Designing a minibinder against a Verrucomicrobiota thioredoxin fold protein

The binder covers a surface formed by a tryptophan- and proline-rich segment, the helix that runs on from it, and neighbouring loops, with charged residues around the rim. The target is a thioredoxin fold domain-containing protein from Verrucomicrobiota. All structures and effects on binding here are a model's predictions, plausible but not measured.

Target sequence: MKAVTYFAAFALSATALVSHAFAEPLQGWSGDLDKALAQAKAEHKAVLVEFTGSDWCPPCKMMRAEVFSKAEFVAAASKNYILVEIDMPKGDKQLAKKNQPTVEKYKVDGFPTVLLLDASGREFSRFYASKYPKTEDFLKHLADELDKKDLD

Starting binder, 71 residues: MPRFANFYMYRKDDDWYFYDDEDPTYFFFDEDNFARALEFAIENATDEEERRYFQYIYELFLAEKRARRLA

A model of the two together, with the target as the first chain:
């Protein structure tokens, strides 16, 4: 029954497996801001929240591929920040509806936006992520903004 | 008329503003980074509809870029 085996192999190779590759979770990132704030408090870290449009926003897609998915970025940024992704996709209305209250609470009006929060959820910095398209520059900006927050 | 015609682009100072009636607005600081992001999105599109979507946005961006160089 070679045709049945061939059909199953064809289905695995030809089906929406490619489509699901774009929904892969970012390694080292959380989708739950409340959990991230609790973790930030326990670990004495800040929180980096990236507001993104994963399936429609060209600069969001570039930042994901070239910065936010890179192990070197995650390792370096995680020293001082718990990383959170808040996605507003067109192709997942349930996820967009779930995240809409957070977008409204922080008055996010464009993508990709990064907020830097202290462990209590208080914003101390905001910028468009695509302003820093290279990992080195992004990490330097994160460090500079954290230094400003610690002014006292 | 494709749904892509709902996009609005304008320039204020040295920054580009992109606005979609049905989706969140986003802000550009650097037109080279936006051009690069559009090229990336076209190259990595998962199907023909997605590729046409990003190609159309890129055409609108280029048209606004040409218009602004005399303003």
């Amino acid at each position: 029954m070679k045709a049945v085996t061939y059909f199953a192999a064809f289905a695995l190779s030809a089906t929406a497996l490619v489509s699901h590759a774009f929904a892969e979770p970012l390694q080292g990132w959380s989708g739950d801001l409340d959990k991230a704030l609790a973790q930030a408090k326990a670990e004495h870290k800040a929180v980096l929240v990236e507001f993104t449009g994963s399936d429609w926003c060209p600069p969001c897609k570039m930042m994901r591929a070239e910065v936010f998915s890179k192990a070197e970025f995650v390792a370096a940024a995680s020293k001082n920040y718990i990383l959170v992704e808040i996605d507003m996709p067109k192709g997942d209305k349930q996820l967009a509806k779930k995240n809409q209250p957070t977008v409204e609470k922080y008055k996010v009006d464009g993508f990709p936006t990064v907020l830097l929060l202290d462990a209590s959820g208080r914003e101390f910095s905001r910028f468009y992520a695509s302003k820093y398209p290279k990992t080195e520059d992004f990490l330097k900006h994160l460090a500079d903004e954290l230094d400003k927050k610690d002014l006292d | 008329m494709p749904r892509f015609a709902n996009f609005y682009m304008y320039r204020k100072d040295d920054d580009w503003y992109f606005y979609d009636d049905e989706d969140p607005t986003y802000f550009f600081f650097d037109e080279d980074n936006f051009a690069r992001a559009l090229e990336f999105a076209i190259e990595n599109a998962t199907d023909e509809e997605e590729r046409r979507y990003f190609q159309y946005i890129y055409e609108l961006f280029l048209a606004e870029k040409r218009a602004r160089r005399l303003a």

At the start, binder helix 1 lays A37, L38, F40 and A41 over target P58, P59, K61, M62 and A65, and F54 of helix 2 reaches target W56, P58 and K61. Binder D23, R36 and E50 form salt bridges with target K90, E66 and K61, respectively. Every change is made to the best binder so far, called the parent.

Trial 1. According to the structural model, A41M with E50K greatly decreases binding. In the parent, A41 sits against target P58 and E50 pairs with target K61; the variant cannot be placed reliably. Methionine may crowd the proline and lysine may repel K61, but the two effects are not separated.

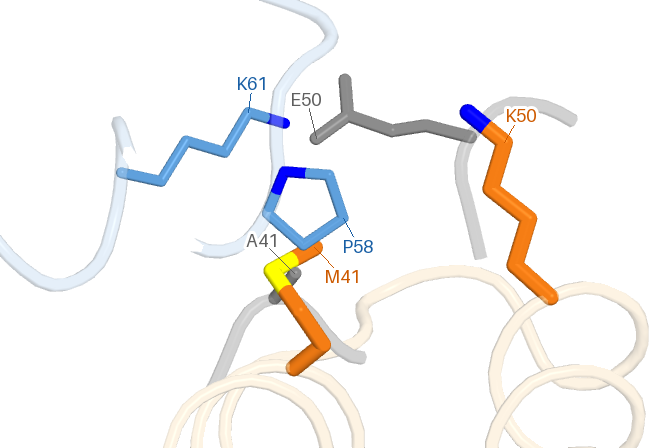
A41M and E50K beside target P58 and K61, with old side chains gray, new ones orange and target residues blue. The close-ups each come from a single predicted structure, whose polar contacts are dashed; a bond that most other predictions lack is treated as absent in the text.

Trial 2. Y26E with F40H, within the binding region, is predicted to strongly disfavor binding. Y26, on binder strand 3, only grazes target W56 and the D109–F111 loop, while F40 covers target K61, M62 and A65. No dependable complex emerges, perhaps because glutamate approaches the acidic D109 and histidine is too polar for its patch.

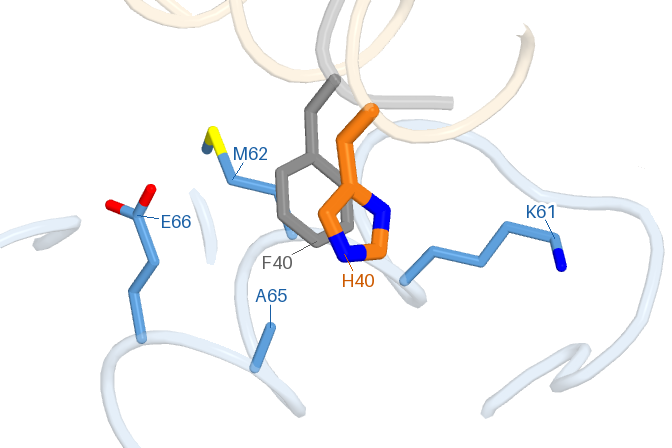
F40H with target K61, M62, A65 and E66.

Trial 3. The predicted effect of F27W with F40Y on binding, judged against the parent, is a reduction. Before the change, F27 on strand 3 skims target F111 and F40 lies on the target helix. Both rings grow and may fit less well, though the new binding mode is too uncertain to show this.

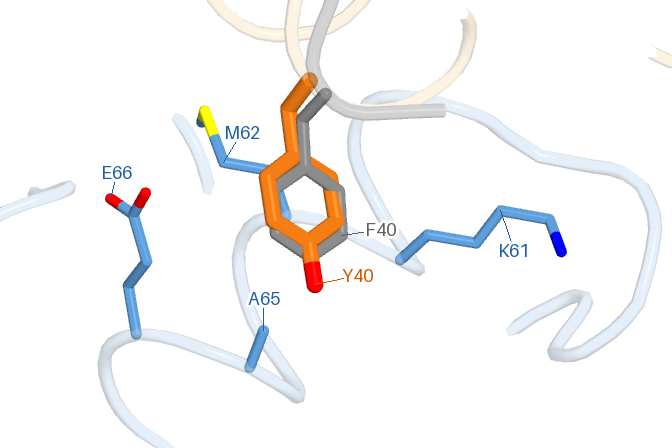
F40Y with target K61, M62, A65 and E66.

Trial 4. In modelled binding, the F27Q variant is about unchanged. Glutamine trades a slight contact with target F111 for packing and a hydrogen bond with target Y128. Binder D23 loses its salt bridge to target K90 and binder N33 leaves target P133, which may cancel the gain. The starting design remains the parent.

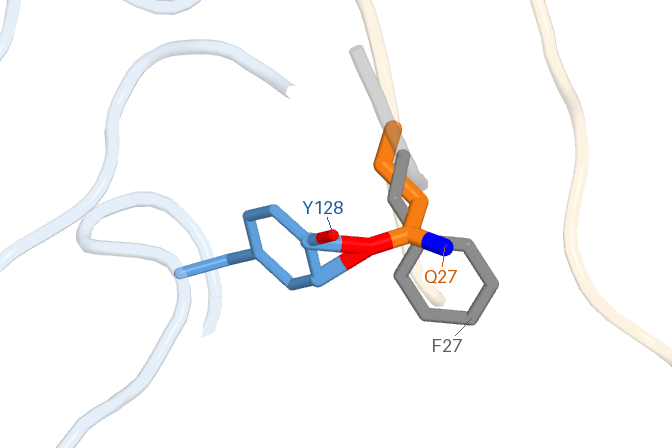
F27Q with target Y128.

Trial 5. According to the model, P24G with T46K increases binding. Neither position, in strand 3 and a loop respectively, holds a steady target contact before or after. Elsewhere, binder Y17 meets target Y128 and binder Y26 settles on target D109, while binder N33 loses its hydrogen bond to the target S130 backbone. Replacing the rigid proline may let the strand lie better, though T46K could also contribute. Both changes are carried forward.

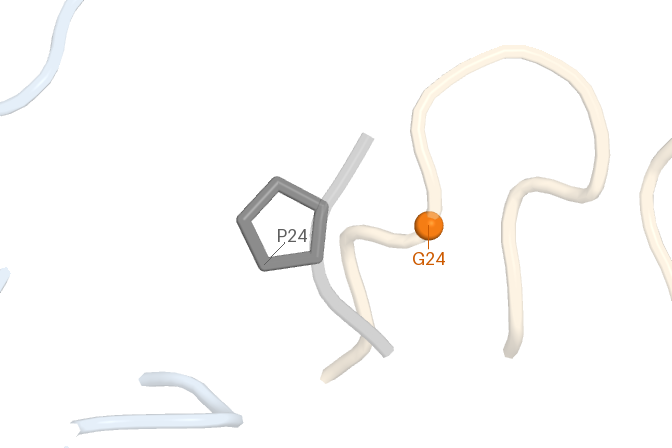
P24G, with the old binder laid onto the new pose and no target residue near enough to draw.

Trial 6. T25P with Y26N, in the binder's contact strand, is expected to disfavor binding. The parent's Y26 hydrogen-bonds to target D109 and Y128 and pairs backbone to backbone with target F111, whereas asparagine hardly reaches that loop. Residue 25 moves from target W56 to F111, and binder Y53 also leaves W56. The shorter side chain and proline's constrained backbone plausibly disturb the strand pairing.

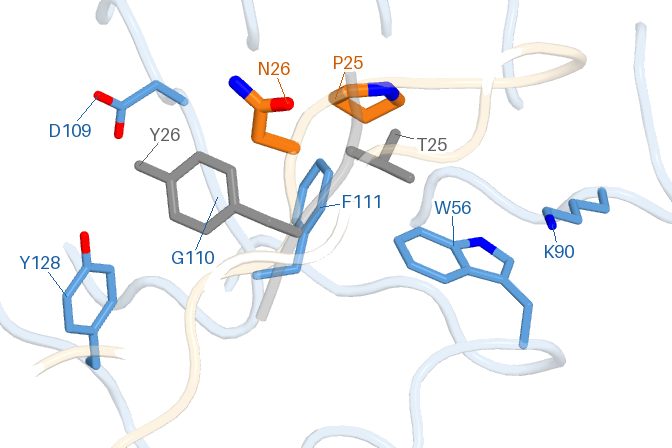
Y26N and T25P with target W56, K90, D109, G110, F111 and Y128.

Trial 7. Against the parent, the computed effect of F28W with A37L on binding is a large reduction. F28 on strand 3 pairs with the target F111 backbone and rests on target Y128, S130 and K131, while A37 nestles against target P58 and M62. The model finds no convincing placement for the variant, suggesting that at least one site cannot accommodate its new side chain.

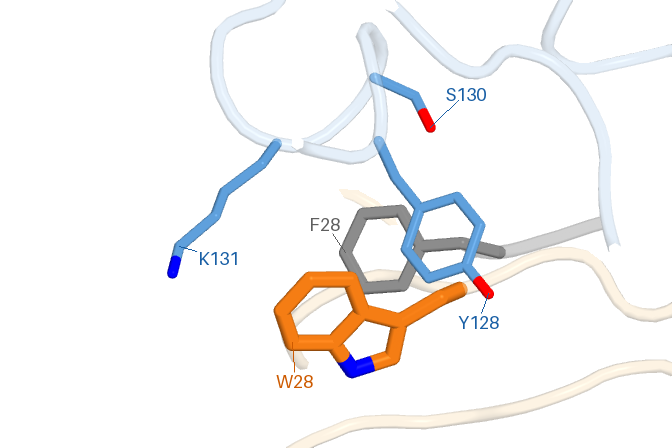
F28W with target Y128, S130 and K131.

Trial 8. Binding-wise, the Y26R variant is predicted to be about unchanged. Arginine keeps the backbone bond to target F111 and the packing on target D109, and a salt bridge to D109 replaces tyrosine's other hydrogen bonds. A long side chain with a suitable polar tip seems able to stand in here. The parent keeps Y26.

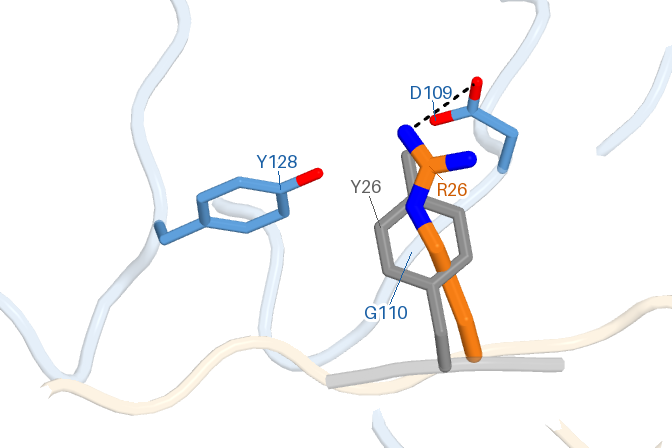
Y26R with target D109, G110 and Y128.

Trial 9. According to the model, N33Q with L38Y decreases binding. On helix 1, residue 33 moves from target P133 to hydrogen-bond with the target S130 backbone, and residue 38 stays on target P58. The binder shifts, and its Y26 no longer rests on target D109 and G110. That displacement may cost more than the new contacts return.

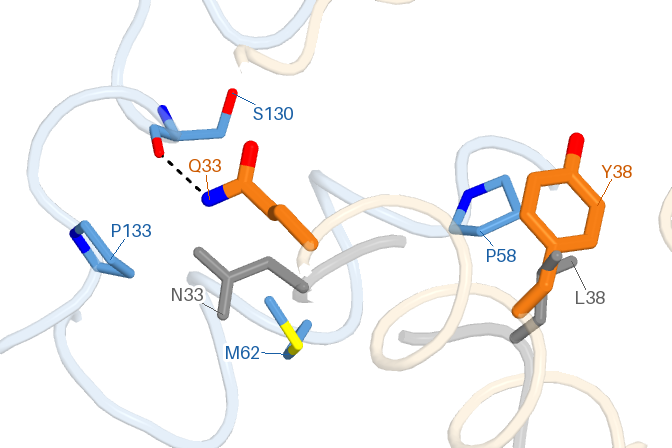
N33Q and L38Y with target P58, M62, S130 and P133.

Trial 10. F28H, within the binding region, is predicted to favor binding. Histidine retains the backbone pairing with target F111 and the packing on target Y128, gives up target K131, and hydrogen-bonds to target S130 through its side chain. A compact, polar ring appears to suit this spot beside a serine. H28 enters the parent.

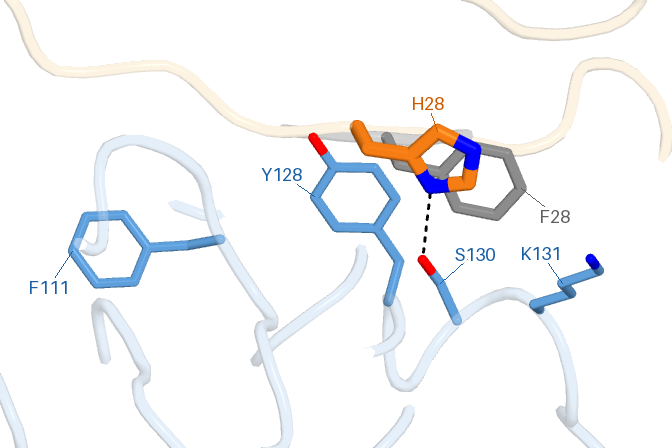
F28H with target F111, Y128, S130 and K131.

Trial 11. The modelled effect of F27M, A37T and N44T on binding is an improvement over the parent. Methionine covers target W56, C57, P58 and P59 as phenylalanine does, but leaves target F111, which binder T25 takes up. T37 adds target P59 to its contacts with P58 and M62, while residue 44 on helix 1 has no lasting contact in either form. A closer fit around the prolines is plausible, but no single change can be credited. All three are kept.

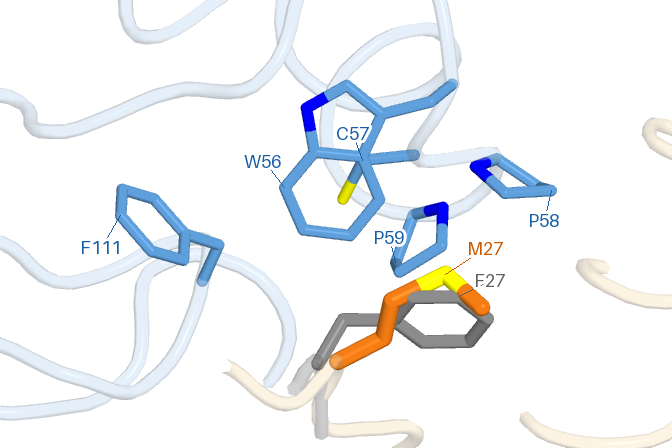
F27M with target W56, C57, P58, P59 and F111.

Trial 12. In predicted binding, the Y26F and R36A variant is severely impaired. Phenylalanine preserves the backbone pairing and packing but lacks the hydroxyl that bonds to target Y128. Alanine on helix 1 loses the salt bridge to target E66 and most of the contact with target M62. Either polar loss, or both, could be responsible.

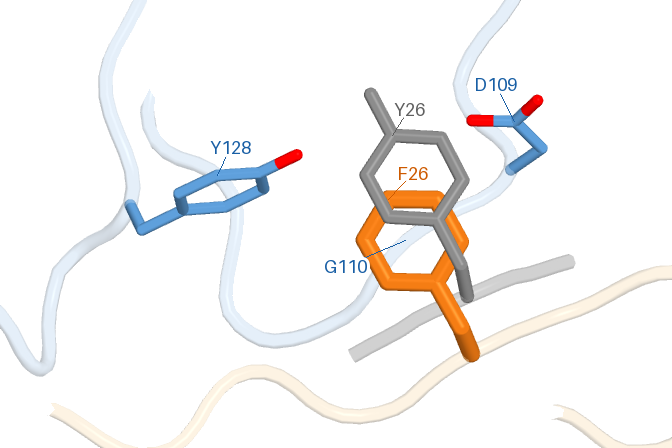
Y26F with target D109, G110 and Y128.

Trial 13. According to the model, F7Q with F40I decreases binding. F7 on strand 1 leans on target W56, a contact glutamine does not maintain. Isoleucine holds target K61 and M62 but not A65, and binder R36 and T37 slip off M62. Thinner nonpolar packing may contribute, though the contacts do not single out a cause.

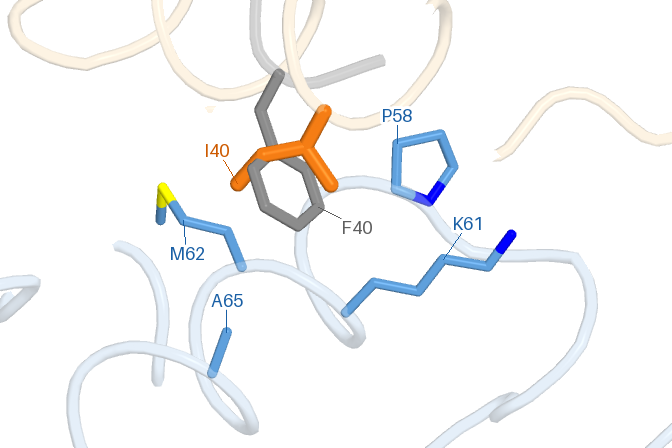
F40I with target P58, K61, M62 and A65.

Trial 14. F40V with F54W, on the binder's two contact helices, is computed to favor binding. Valine only brushes the target helix that phenylalanine covers, and tryptophan stays on target P58. Binder H28 gains packing on target S130, F29 on target P58, and T44 a hydrogen bond to target K61, while binder F7, D20 and D30 lose contacts. Shrinking one side chain while enlarging the other may seat the binder better. Both changes pass into the parent.

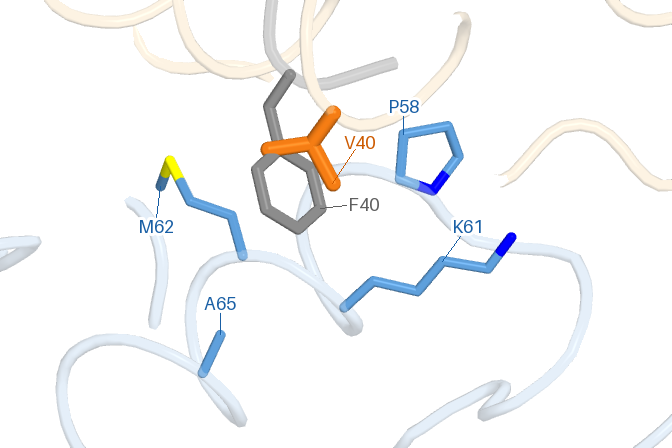
F40V with target P58, K61, M62 and A65.

Trial 15. Judged against the parent, the expected effect of H28Y, N33M and T37Q on binding is a reduction. Tyrosine keeps the backbone bonds and reaches target K131, but loses the side-chain hydrogen bond to target S130. M33 touches target M62 as well as P133, and Q37 lets go of target P58. The losses at S130 and P58 are the likelier causes.

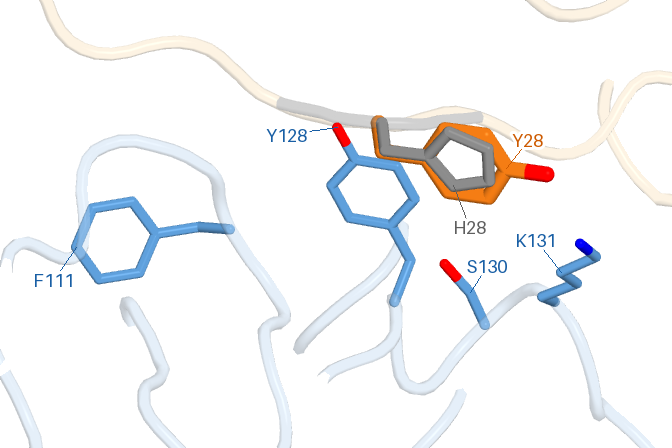
H28Y with target F111, Y128, S130 and K131.

Trial 16. The F7L variant is essentially unchanged in modelled binding. In this parent, F7 has no persistent contact with the target, and leucine makes none either, which probably explains the tolerance. The change is not adopted.

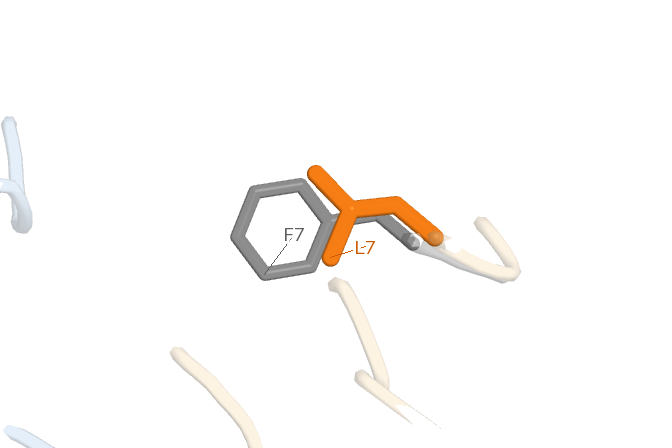
F7L, with no target residue near enough to draw.

Trial 17. According to the model, combining Y26F, A41S and W54F sharply decreases binding. Residue 26 again loses its hydrogen bond to target Y128. Serine adds a bond to the backbone of target P58, which alanine only rests on, and F54 spreads from P58 to target W56 and K61. Binder E50 pairs with K61 as binder T44 stops packing there. Given these gains, the contacts explain the result poorly, although the missing tyrosine hydroxyl is a suspect.

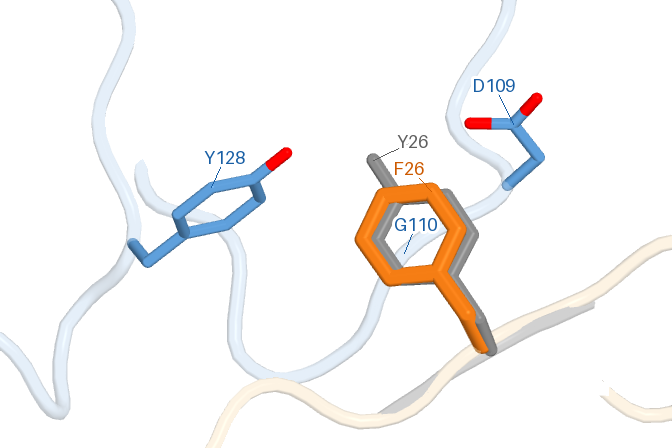
Y26F with target D109, G110 and Y128.

Trial 18. D15F with W54F, within the binding region, is predicted to strongly disfavor binding. On strand 2, the salt bridge from D15 to target K131 gives way to simple packing. F54 again adds target W56 and K61, but binder Y26 loses its hold on target G110 and Y128. The extra nonpolar contact apparently does not make up for the polar links.

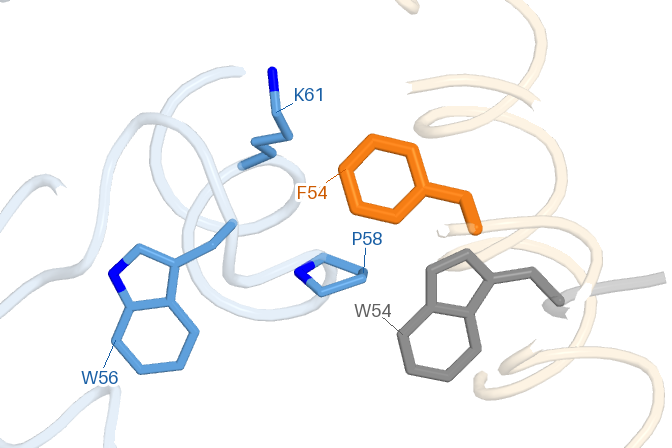
W54F with target W56, P58 and K61.

Trial 19. The computed effect of D15E, D23W and H28Q on binding is a large reduction from the parent. Glutamate, despite its charge, does not keep the salt bridge to target K131. W23, in a binder loop, trades its salt bridge to target K90 for broad contact with target W56, M88, K90, K93 and A96, and binder D20 pairs with K90 instead. Q28 keeps histidine's hydrogen bonds but not its packing on target S130. Losing the K131 pairing may matter, but that is not isolated.

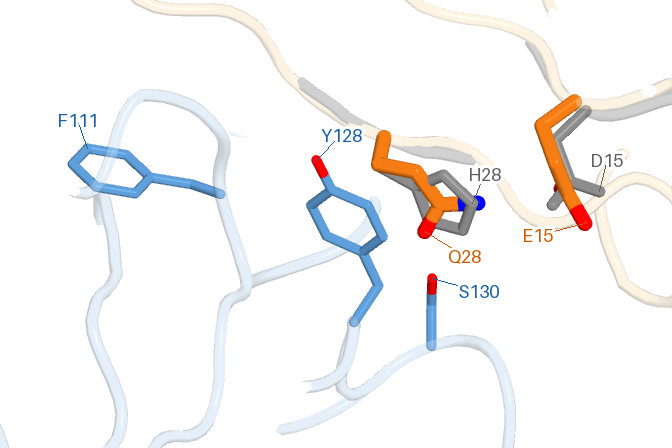
H28Q and D15E with target F111, Y128 and S130, the old binder laid onto the new pose.

The best design overall comes from trial 14. It carries P24G, F27M, F28H, A37T, F40V, N44T, T46K and F54W, and is predicted to bind far better than the start, with a confidently modelled interface.

Final sequence: MPRFANFYMYRKDDDWYFYDDEDGTYMHFDEDNFARTLEVAIETAKDEEERRYWQYIYELFLAEKRARRLA

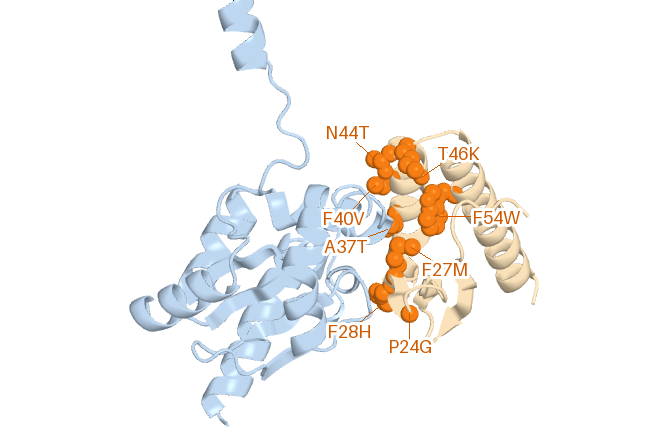
The whole final complex, with the target pale blue, the binder pale orange and side chains that differ from the start as orange spheres.

The predictions favor a binder whose strand 3 pairs, through the backbone of residues 26 and 28, with target D109 and F111. Position 26 suits tyrosine, which bonds to target Y128, or arginine, which does about as well in an earlier parent by pairing with D109. Position 28 suits histidine beside target S130, the only improvement traced to a single change. Glycine at 24, introduced along with K46, may help this strand settle.

Around target P58 and P59, the predictions favor close, mostly nonpolar packing from binder M27, F29 and W54, with small side chains at 37 and 41. Valine works at 40 in company with W54. At the rim, binder D15, D23 and R36 complement the charges of target K131, K90 and E66, and binder T44 hydrogen-bonds to target K61.

The predictions argue against proline at binder position 25, phenylalanine, asparagine or glutamate at 26, larger rings at 28, bulky residues at 37 or 41, a return to phenylalanine at 54 alongside V40, and removal of the salt bridges at 15 and 36. Each of these warnings comes from combined changes, so none is established on its own.